The target is a winged helix-turn-helix transcriptional regulator from a Chloroflexota bacterium.

Target sequence: MGVKTDERRFEPGFVALVTQLNKAIHRRSSEELLGMRLKPYVTLGYIRDHPGVAQGDLEAAMFMDANAVVLLLNELETARYVVRRRDPQDRRRHIVELTTAGRHARERADRAREGLEDEVLSGISPEERKTLRRLLERILDSLLQPASEARA

Starting minibinder sequence: SPKVRLARRLIAPLQDWAGEKSTEKLEERVKRQAGKSPEAKANTIWFLSHIGKVPQEDVEEALKAAGLIS

Predicted complex (target, then binder):
């Protein structure tokens, strides 16, 4: 109790602590939590929310090059989450459609992701969460500021 | 401006996603893509909202303040 000293006399610096937190959070929000990798996850959500989307539209909308989109859609078709068909009005276009399995896989991932922030912060009160967010945003704003603006 | 700072925070995740370190190049891509049509604008807002975990209406306001959408 009061006579016991702290086992650790060295405390990690802020940068080391943030690195440890990022890795721990990433493991919880990773492929195991979602049941899929992040790019498939976001892409299935886009297809769900944009019925009739063409493969070419995904390239621009998802900020991915054409080869990356082809590989991703091959992966999603192999998983049976999407199907591709030619647009009957423009055979140069391929329409990407979500399957029932793809919709269910996305819905499971959505539910799993919704609770993550509360789980990570479960030991932190709502008031403390507000303060923490504000302080982290200030640090991030400073780090994302261009060097010329920071000196001005 | 707080909204311009939010826009910078929205672009940062795009660096890792797109594999492009230049914030200026990514801002140009966002502006170019969003300027193609009203649908492309809406899709760009959707995308940044999802990878940045920020509500779409806040994304739209931030991008407008930063001059990346009209």
């Amino acid at each position: 109790m009061g006579v016991k000293t702290d086992e650790r006399r060295f405390e990690p610096g802020f940068v080391a602590l943030v690195t440890q937190l990022n890795k721990a959070i990433h493991r919880r929000s990773s492929e195991e939590l979602l049941g899929m990798r992040l790019k498939p996850y976001v892409t299935l959500g886009y297809i769900r929310d944009h019925p009739g989307v063409a493969q070419g539209d995904l390239e621009a909308a998802m900020f991915m090059d054409a080869n990356a989109v082809v590989l991703l859609l091959n992966e999603l078709e192999t998983a049976r989450y999407v199907v591709r068909r030619r647009d009957p009005q423009d055979r140069r276009r391929h329409i990407v459609e979500l399957t029932t399995a793809g919709r269910h896989a996305r819905e499971r991932a959505d539910r799993a992701r919704e609770g993550l922030e509360d789980e990570v912060l479960s030991g932190i009160s709502p008031e403390e969460r507000k303060t923490l967010r504000r302080l982290l945003e200030r640090i991030l704003d400073s780090l994302l500021q261009p060097a010329s603006e920071a000196r001005a | 401006s707080p909204k311009v700072r939010l826009a910078r925070r929205l672009i940062a995740p795009l660096q890792d996603w797109a594999g492009e370190k230049s914030t200026e190049k990514l801002e140009e891509r966002v502006k170019r893509q969003a300027g193609k049509s009203p649908e492309a604008k809406a899709n760009t807002i959707w995308f940044l909202s999802h990878i940045g975990k920020v509500p779409q209406e806040d994304v739209e306001e931030a991008l407008k303040a930063a001059g990346l959408i009209s």

All structures and binding outcomes here are computed predictions, not measurements.

## Candidate 1: Arg5→Trp

Arg5, in the binder's first helix, lies against target Asp141 and forms a salt bridge with it. One would expect the Arg5→Trp variant to bind more weakly than the starting design, which remains our template.

The tryptophan finds no lasting partner. Nearby, binder Arg9 loses target Leu140 and Asp141, and binder Ala12 leaves target Leu144, so the bulky ring probably disturbs how this helix sits.

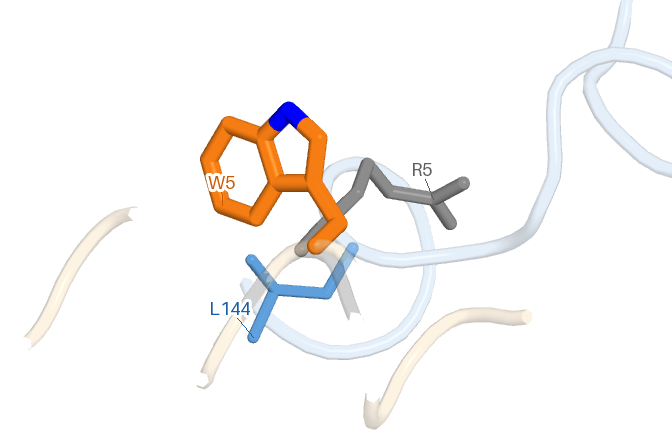
Arg5→Trp near target Leu144, with the old binder laid onto the new pose, the old side chain gray, the new one orange and the target blue. Throughout, dashed lines are the polar contacts of just the one model drawn; the description keeps to bonds found in a majority of the models.

## Candidate 2: Arg9→Lys

Binder Arg9 lies across target Glu137, Leu140 and Leu144 and pairs with Asp141. As a result of Arg9→Lys, predicted affinity decreases, and the template stands.

The variant cannot be placed reliably, so its contacts offer no explanation. Since lysine keeps the charge, arginine's reach or its broad guanidinium group may be what matters.

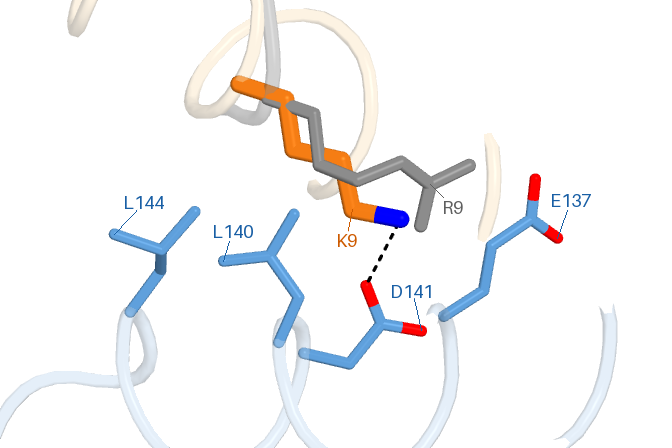
Arg9→Lys with target Glu137, Leu140, Asp141 and Leu144.

## Candidate 3: Leu26→Met

Leu26, in the binder's second helix, has no consistent contact with the target. If we introduce Leu26→Met, the prediction is tighter binding, and this becomes the template.

Met26 reaches target Phe63, although binder Trp46 loses its contact with target Val42. The longer, unbranched side chain plausibly gets to an aromatic surface that leucine falls short of.

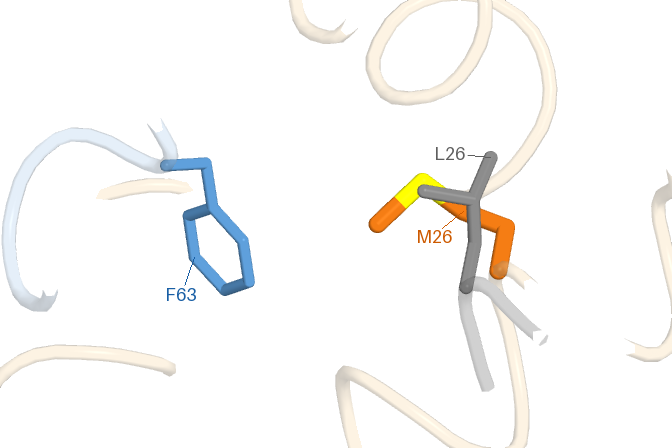
Leu26→Met beside target Phe63.

## Candidate 4: Arg8→Pro + Phe47→Tyr

Binder Arg8 rests on target Leu144 and Pro146 and pairs with Glu149, while Phe47, in the binder's third helix, sits against target Val42, Met62 and Phe63. One would expect the Arg8→Pro + Phe47→Tyr variant to bind far more weakly than the template, so neither change is kept.

No dependable pose emerges. Proline could distort the first helix as well as remove a salt bridge, and tyrosine could push a hydroxyl into a greasy patch, but we cannot separate the two effects.

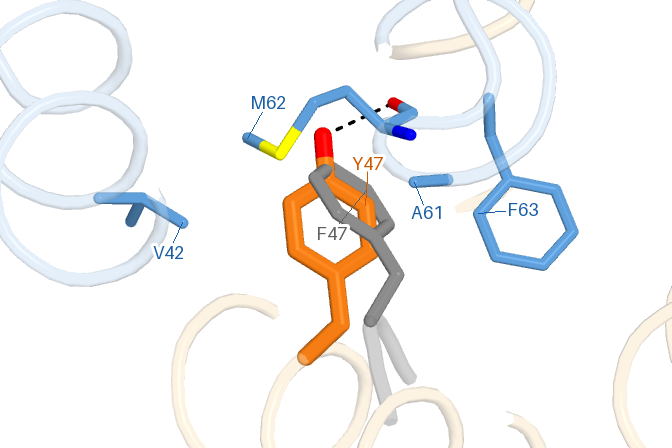
Phe47→Tyr with target Val42, Ala61, Met62 and Phe63.

## Candidate 5: Asn43→Asp + Phe47→Leu

Binder Asn43 hydrogen-bonds to target Tyr46, and one turn along, Phe47 meets target Val42, Met62 and Phe63. As a result of Asn43→Asp + Phe47→Leu, predicted affinity increases greatly, and both changes enter the template.

Asp43 keeps the hydrogen bond and also nestles against target Tyr46 and Ala61, while Leu47 retains target Met62 and Phe63. Binder Trp46 regains target Val42 and binder Thr44 reaches target Phe63, though binder Trp17 and Arg29 give up target Met64 and Phe63, respectively. The smaller leucine may let the helix settle, or the carboxylate may accept a better hydrogen bond; either could account for the gain.

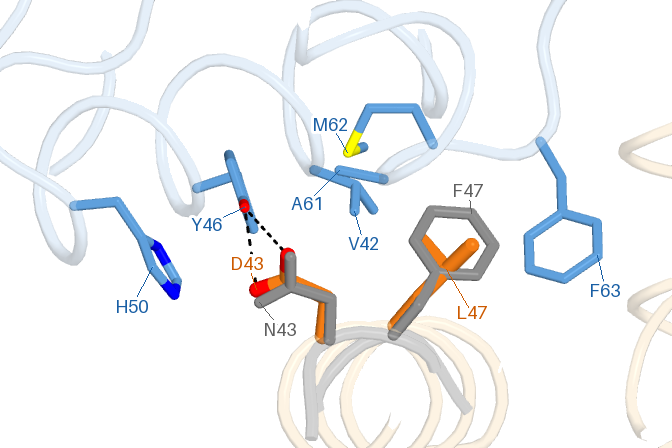
Asn43→Asp + Phe47→Leu with target Val42, Tyr46, His50, Ala61, Met62 and Phe63.

## Candidate 6: Arg5→Ala

Binder Arg5 still makes its salt bridge to target Asp141. If we introduce Arg5→Ala, we see tighter modelled binding, and the change is carried forward.

Ala5 only grazes that aspartate, so the contacts do not explain the gain. Alanine may help by favoring the helix without crowding it. The bridge appears dispensable, which suggests that tryptophan's problem here is its bulk.

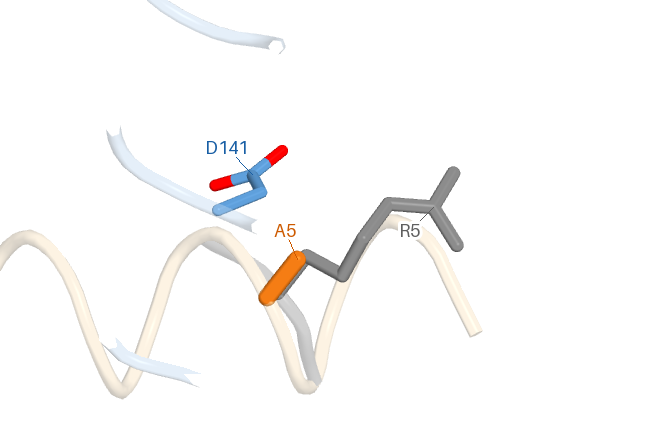
Arg5→Ala beside target Asp141.

## Candidate 7: Gln33→Met

Gln33, in the binder's second helix, touches target Ala60 and Phe63. One would expect the Gln33→Met variant to bind about as tightly as the template, which keeps its glutamine.

Met33 has the same partners. Binder Arg29 gains packing and a hydrogen bond at target Phe63, while target Met62 trades packing against binder Trp17 for binder Trp46. These adjustments seem to cancel out.

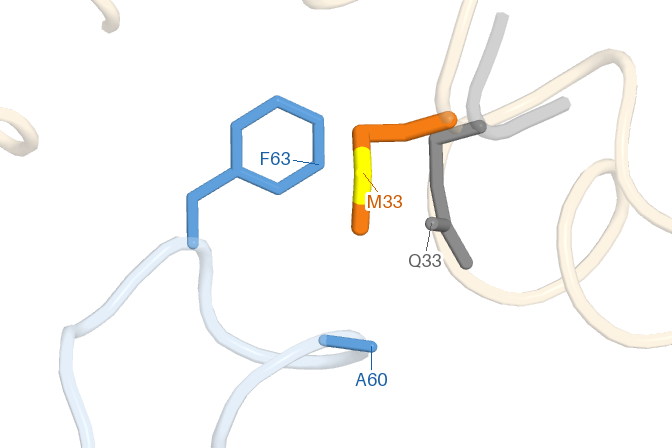
Gln33→Met with target Ala60 and Phe63.

## Candidate 8: Trp17→Gln

Binder Trp17 sits among target Leu38, Lys39, Val42 and Met62, hydrogen-bonding through its own backbone to Lys39 and also to the backbone of Met62. As a result of Trp17→Gln, computed affinity falls steeply, and the template is unchanged.

Gln17 touches only target Lys39, and binder Met26 comes off target Phe63. New contacts elsewhere, including a hydrogen bond from binder Asp43 to target His50, do not compensate. Glutamine presumably cannot replace the indole's broad nonpolar face.

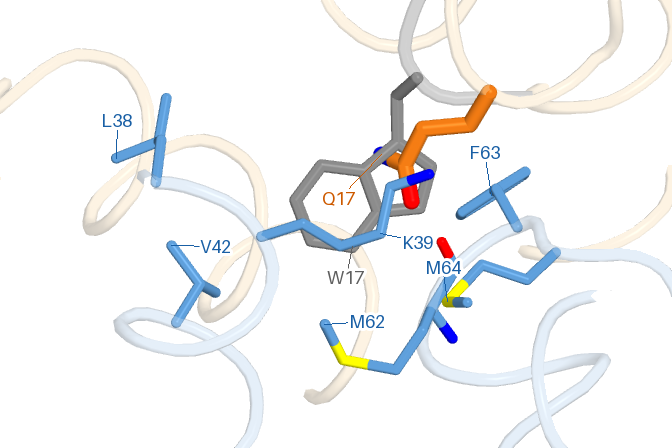
Trp17→Gln with target Leu38, Lys39, Val42, Met62, Phe63 and Met64.

## Candidate 9: Arg8→Glu

Binder Arg8 lies along target Leu144 and Pro146, its charge matched by Glu149. If we introduce Arg8→Glu, the prediction is much looser binding, so arginine stays.

Glu8 holds no stable contact, the binder shifts, and its Arg9 loses target Glu137 and Leu140. The likely cause is an acid facing an already acidic stretch of the target, with repulsion replacing a salt bridge.

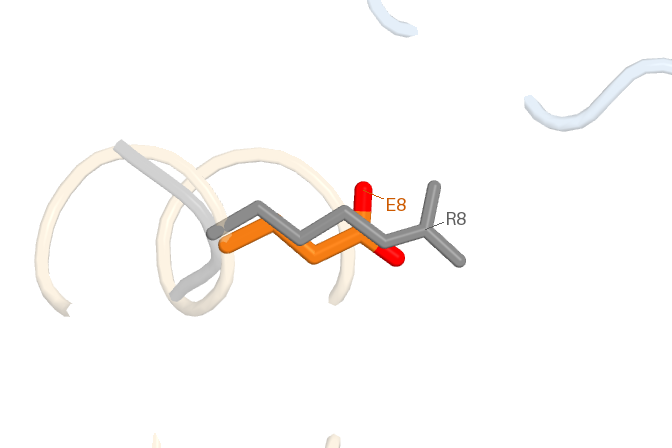
Arg8→Glu, with the old binder superposed on the new pose.

## Candidate 10: Arg29→Tyr + Trp46→Phe

Binder Arg29 just brushes target Phe63, whereas binder Trp46 fits against target Val42, Gly45, Tyr46 and His50 and hydrogen-bonds to Asp49. One would expect the Arg29→Tyr + Trp46→Phe variant to bind far more weakly than the template, and it is set aside.

The pose is too uncertain to read. Phenylalanine cannot donate the indole's hydrogen bond, which makes it a suspect, but this pair does not isolate it.

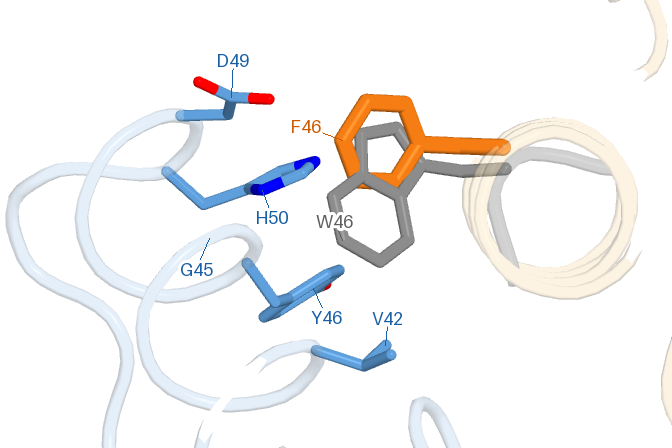
Trp46→Phe, laid onto the template's pose, with target Val42, Gly45, Tyr46, Asp49 and His50.

## Candidate 11: Trp46→Tyr

Here binder Trp46, which spans the target surface from Val42 to His50, changes alone. As a result of Trp46→Tyr, predicted affinity decreases sharply, and the template keeps tryptophan.

The new tyrosine touches target Val42, Tyr46 and Met62 and hydrogen-bonds to the target backbone, but misses Gly45, Asp49 and His50 there. Binder Trp17 also loses its packing against target Met62. An aromatic ring with a donor is apparently not enough without the indole's shape.

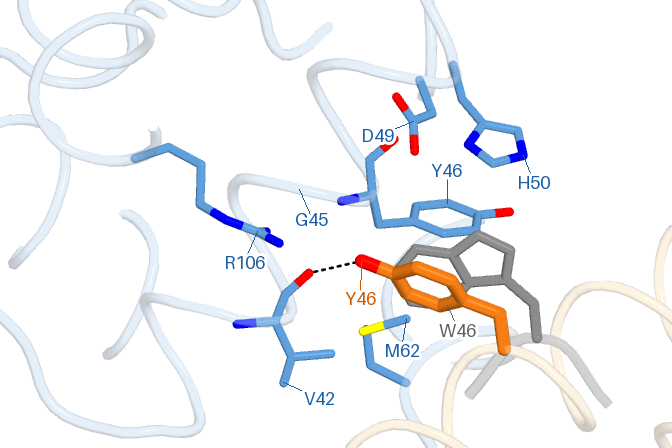
Trp46→Tyr with target Val42, Gly45, Tyr46, Asp49, His50, Met62 and Arg106.

## Candidate 12: Trp46→Ile + Leu47→Trp

Binder Trp46 covers target Gly45 and bonds to Asp49, while its neighbor Leu47 contacts target Met62 and Phe63. If we introduce Trp46→Ile + Leu47→Trp, we see far looser modelled binding, and neither change is retained.

Ile46 scarcely reaches target His50. Trp47 spreads over target Val42, Tyr46, Met62 and Phe63, but binder Asp43 loses its hydrogen bond to target Tyr46. A tryptophan one position along seems no substitute, though either change could contribute to the loss.

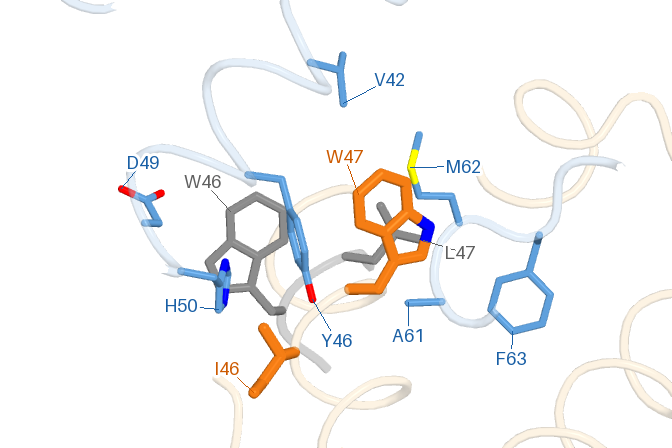
Trp46→Ile + Leu47→Trp with target Val42, Tyr46, Asp49, His50, Ala61, Met62 and Phe63.

## Candidate 13: Ala12→Gly

Binder Ala12 rests its methyl group on target Leu144. One would expect the Ala12→Gly variant to bind about as tightly as the template, which stays as it is.

Glycine gives up that contact, and target Phe63 exchanges binder Leu14 for binder Arg29. The methyl probably contributes little.

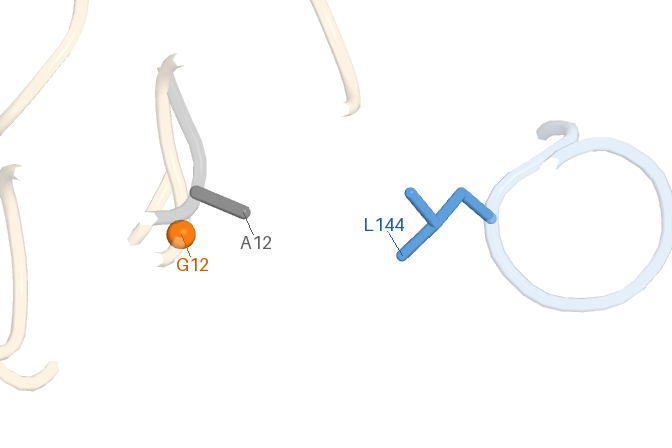
Ala12→Gly beside target Leu144.

## Candidate 14: Arg29→Tyr + Lys53→Trp

Binder Arg29 skims target Phe63, and Lys53, in a binder loop, sits near the like charge of target Arg113. As a result of Arg29→Tyr + Lys53→Trp, computed affinity decreases, and the pair is dropped.

Each new ring lies against that same target neighbor, while binder Gln33 loses target Ala60. Added packing and relief of repulsion would ordinarily help, so the contacts do not readily explain the result or tell us which change is responsible.

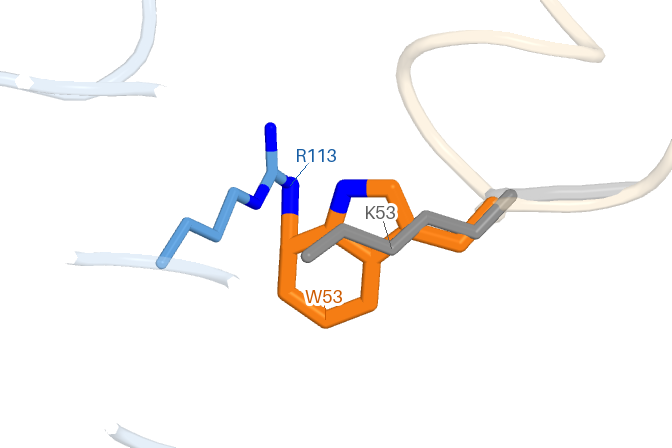
Lys53→Trp beside target Arg113.

## Candidate 15: Trp46→Ile

Binder Trp46 engages target Val42, Gly45, Tyr46, Asp49 and His50. If we introduce Trp46→Ile by itself, the prediction is much looser binding, and the template stands.

Ile46 makes no persistent contact, the pose moves, and binder Arg8 loses target Leu144, Pro146 and Glu149. A short, branched side chain probably cannot anchor this site, and this change alone could account for the loss in candidate 12.

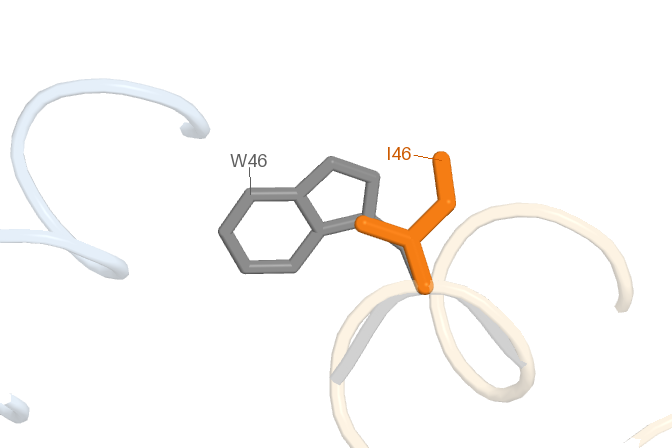
Trp46→Ile, with the old binder laid onto the new pose.

## Candidate 16: Trp46→Met

The indole of binder Trp46 gives both packing around target Gly45 and a hydrogen bond to target Asp49. One would expect the Trp46→Met variant to bind far more weakly than the template, so it is not adopted.

Met46 does not settle on the target, and binder Arg8 and Arg9 lose target Leu144 and Glu137, respectively. A flexible hydrophobic chain appears unable to stand in for a flat ring with a donor.

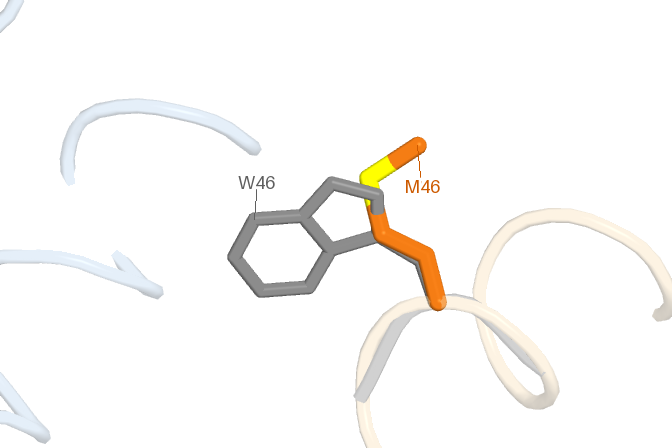
Trp46→Met, with the old binder superposed on the new pose.

## What this target wants

The best design overall is candidate 6, carrying Arg5→Ala + Leu26→Met + Asn43→Asp + Phe47→Leu. Its interface is confidently modelled, and it is predicted to bind far more tightly than the start.

Final sequence: SPKVALARRLIAPLQDWAGEKSTEKMEERVKRQAGKSPEAKADTIWLLSHIGKVPQEDVEEALKAAGLIS

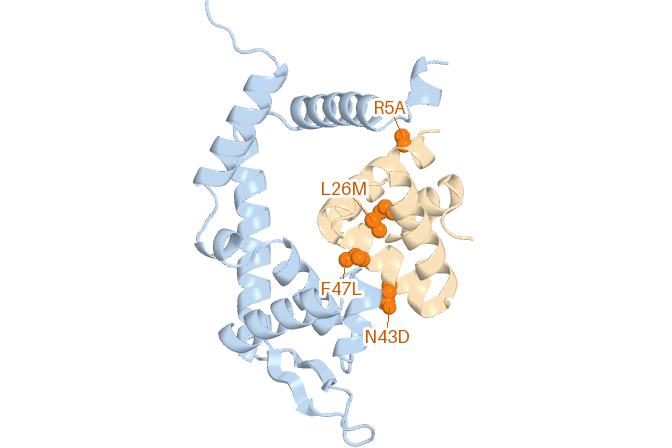
The final complex, with the target pale blue, the binder pale orange and the side chains that differ from the start as orange spheres.

Above all, the predictions favor two tryptophans on the binder, each combining broad packing with hydrogen bonding. Trp17 sits among target Leu38, Lys39, Val42 and Met62, and Trp46 lies over target Gly45 and reaches Asp49. They also favor arginines at binder positions 8 and 9, whose stems cover target Leu140, Leu144 and Pro146 while their charges meet target Glu137, Asp141 and Glu149.

Around these anchors, the favored binder has a small residue at 5, methionine at 26 to reach target Phe63, and Asp43 with Leu47, supported only as a pair. Methionine at 33 and glycine at 12 make little difference.

The predictions argue against shrinking either tryptophan, reversing the charge at 8, substituting lysine at 9 or placing a bulky ring at 5. New aromatics at binder positions 29, 47 and 53 and proline at 8 appear only in pairs predicted to bind more weakly, so the case against each is less certain.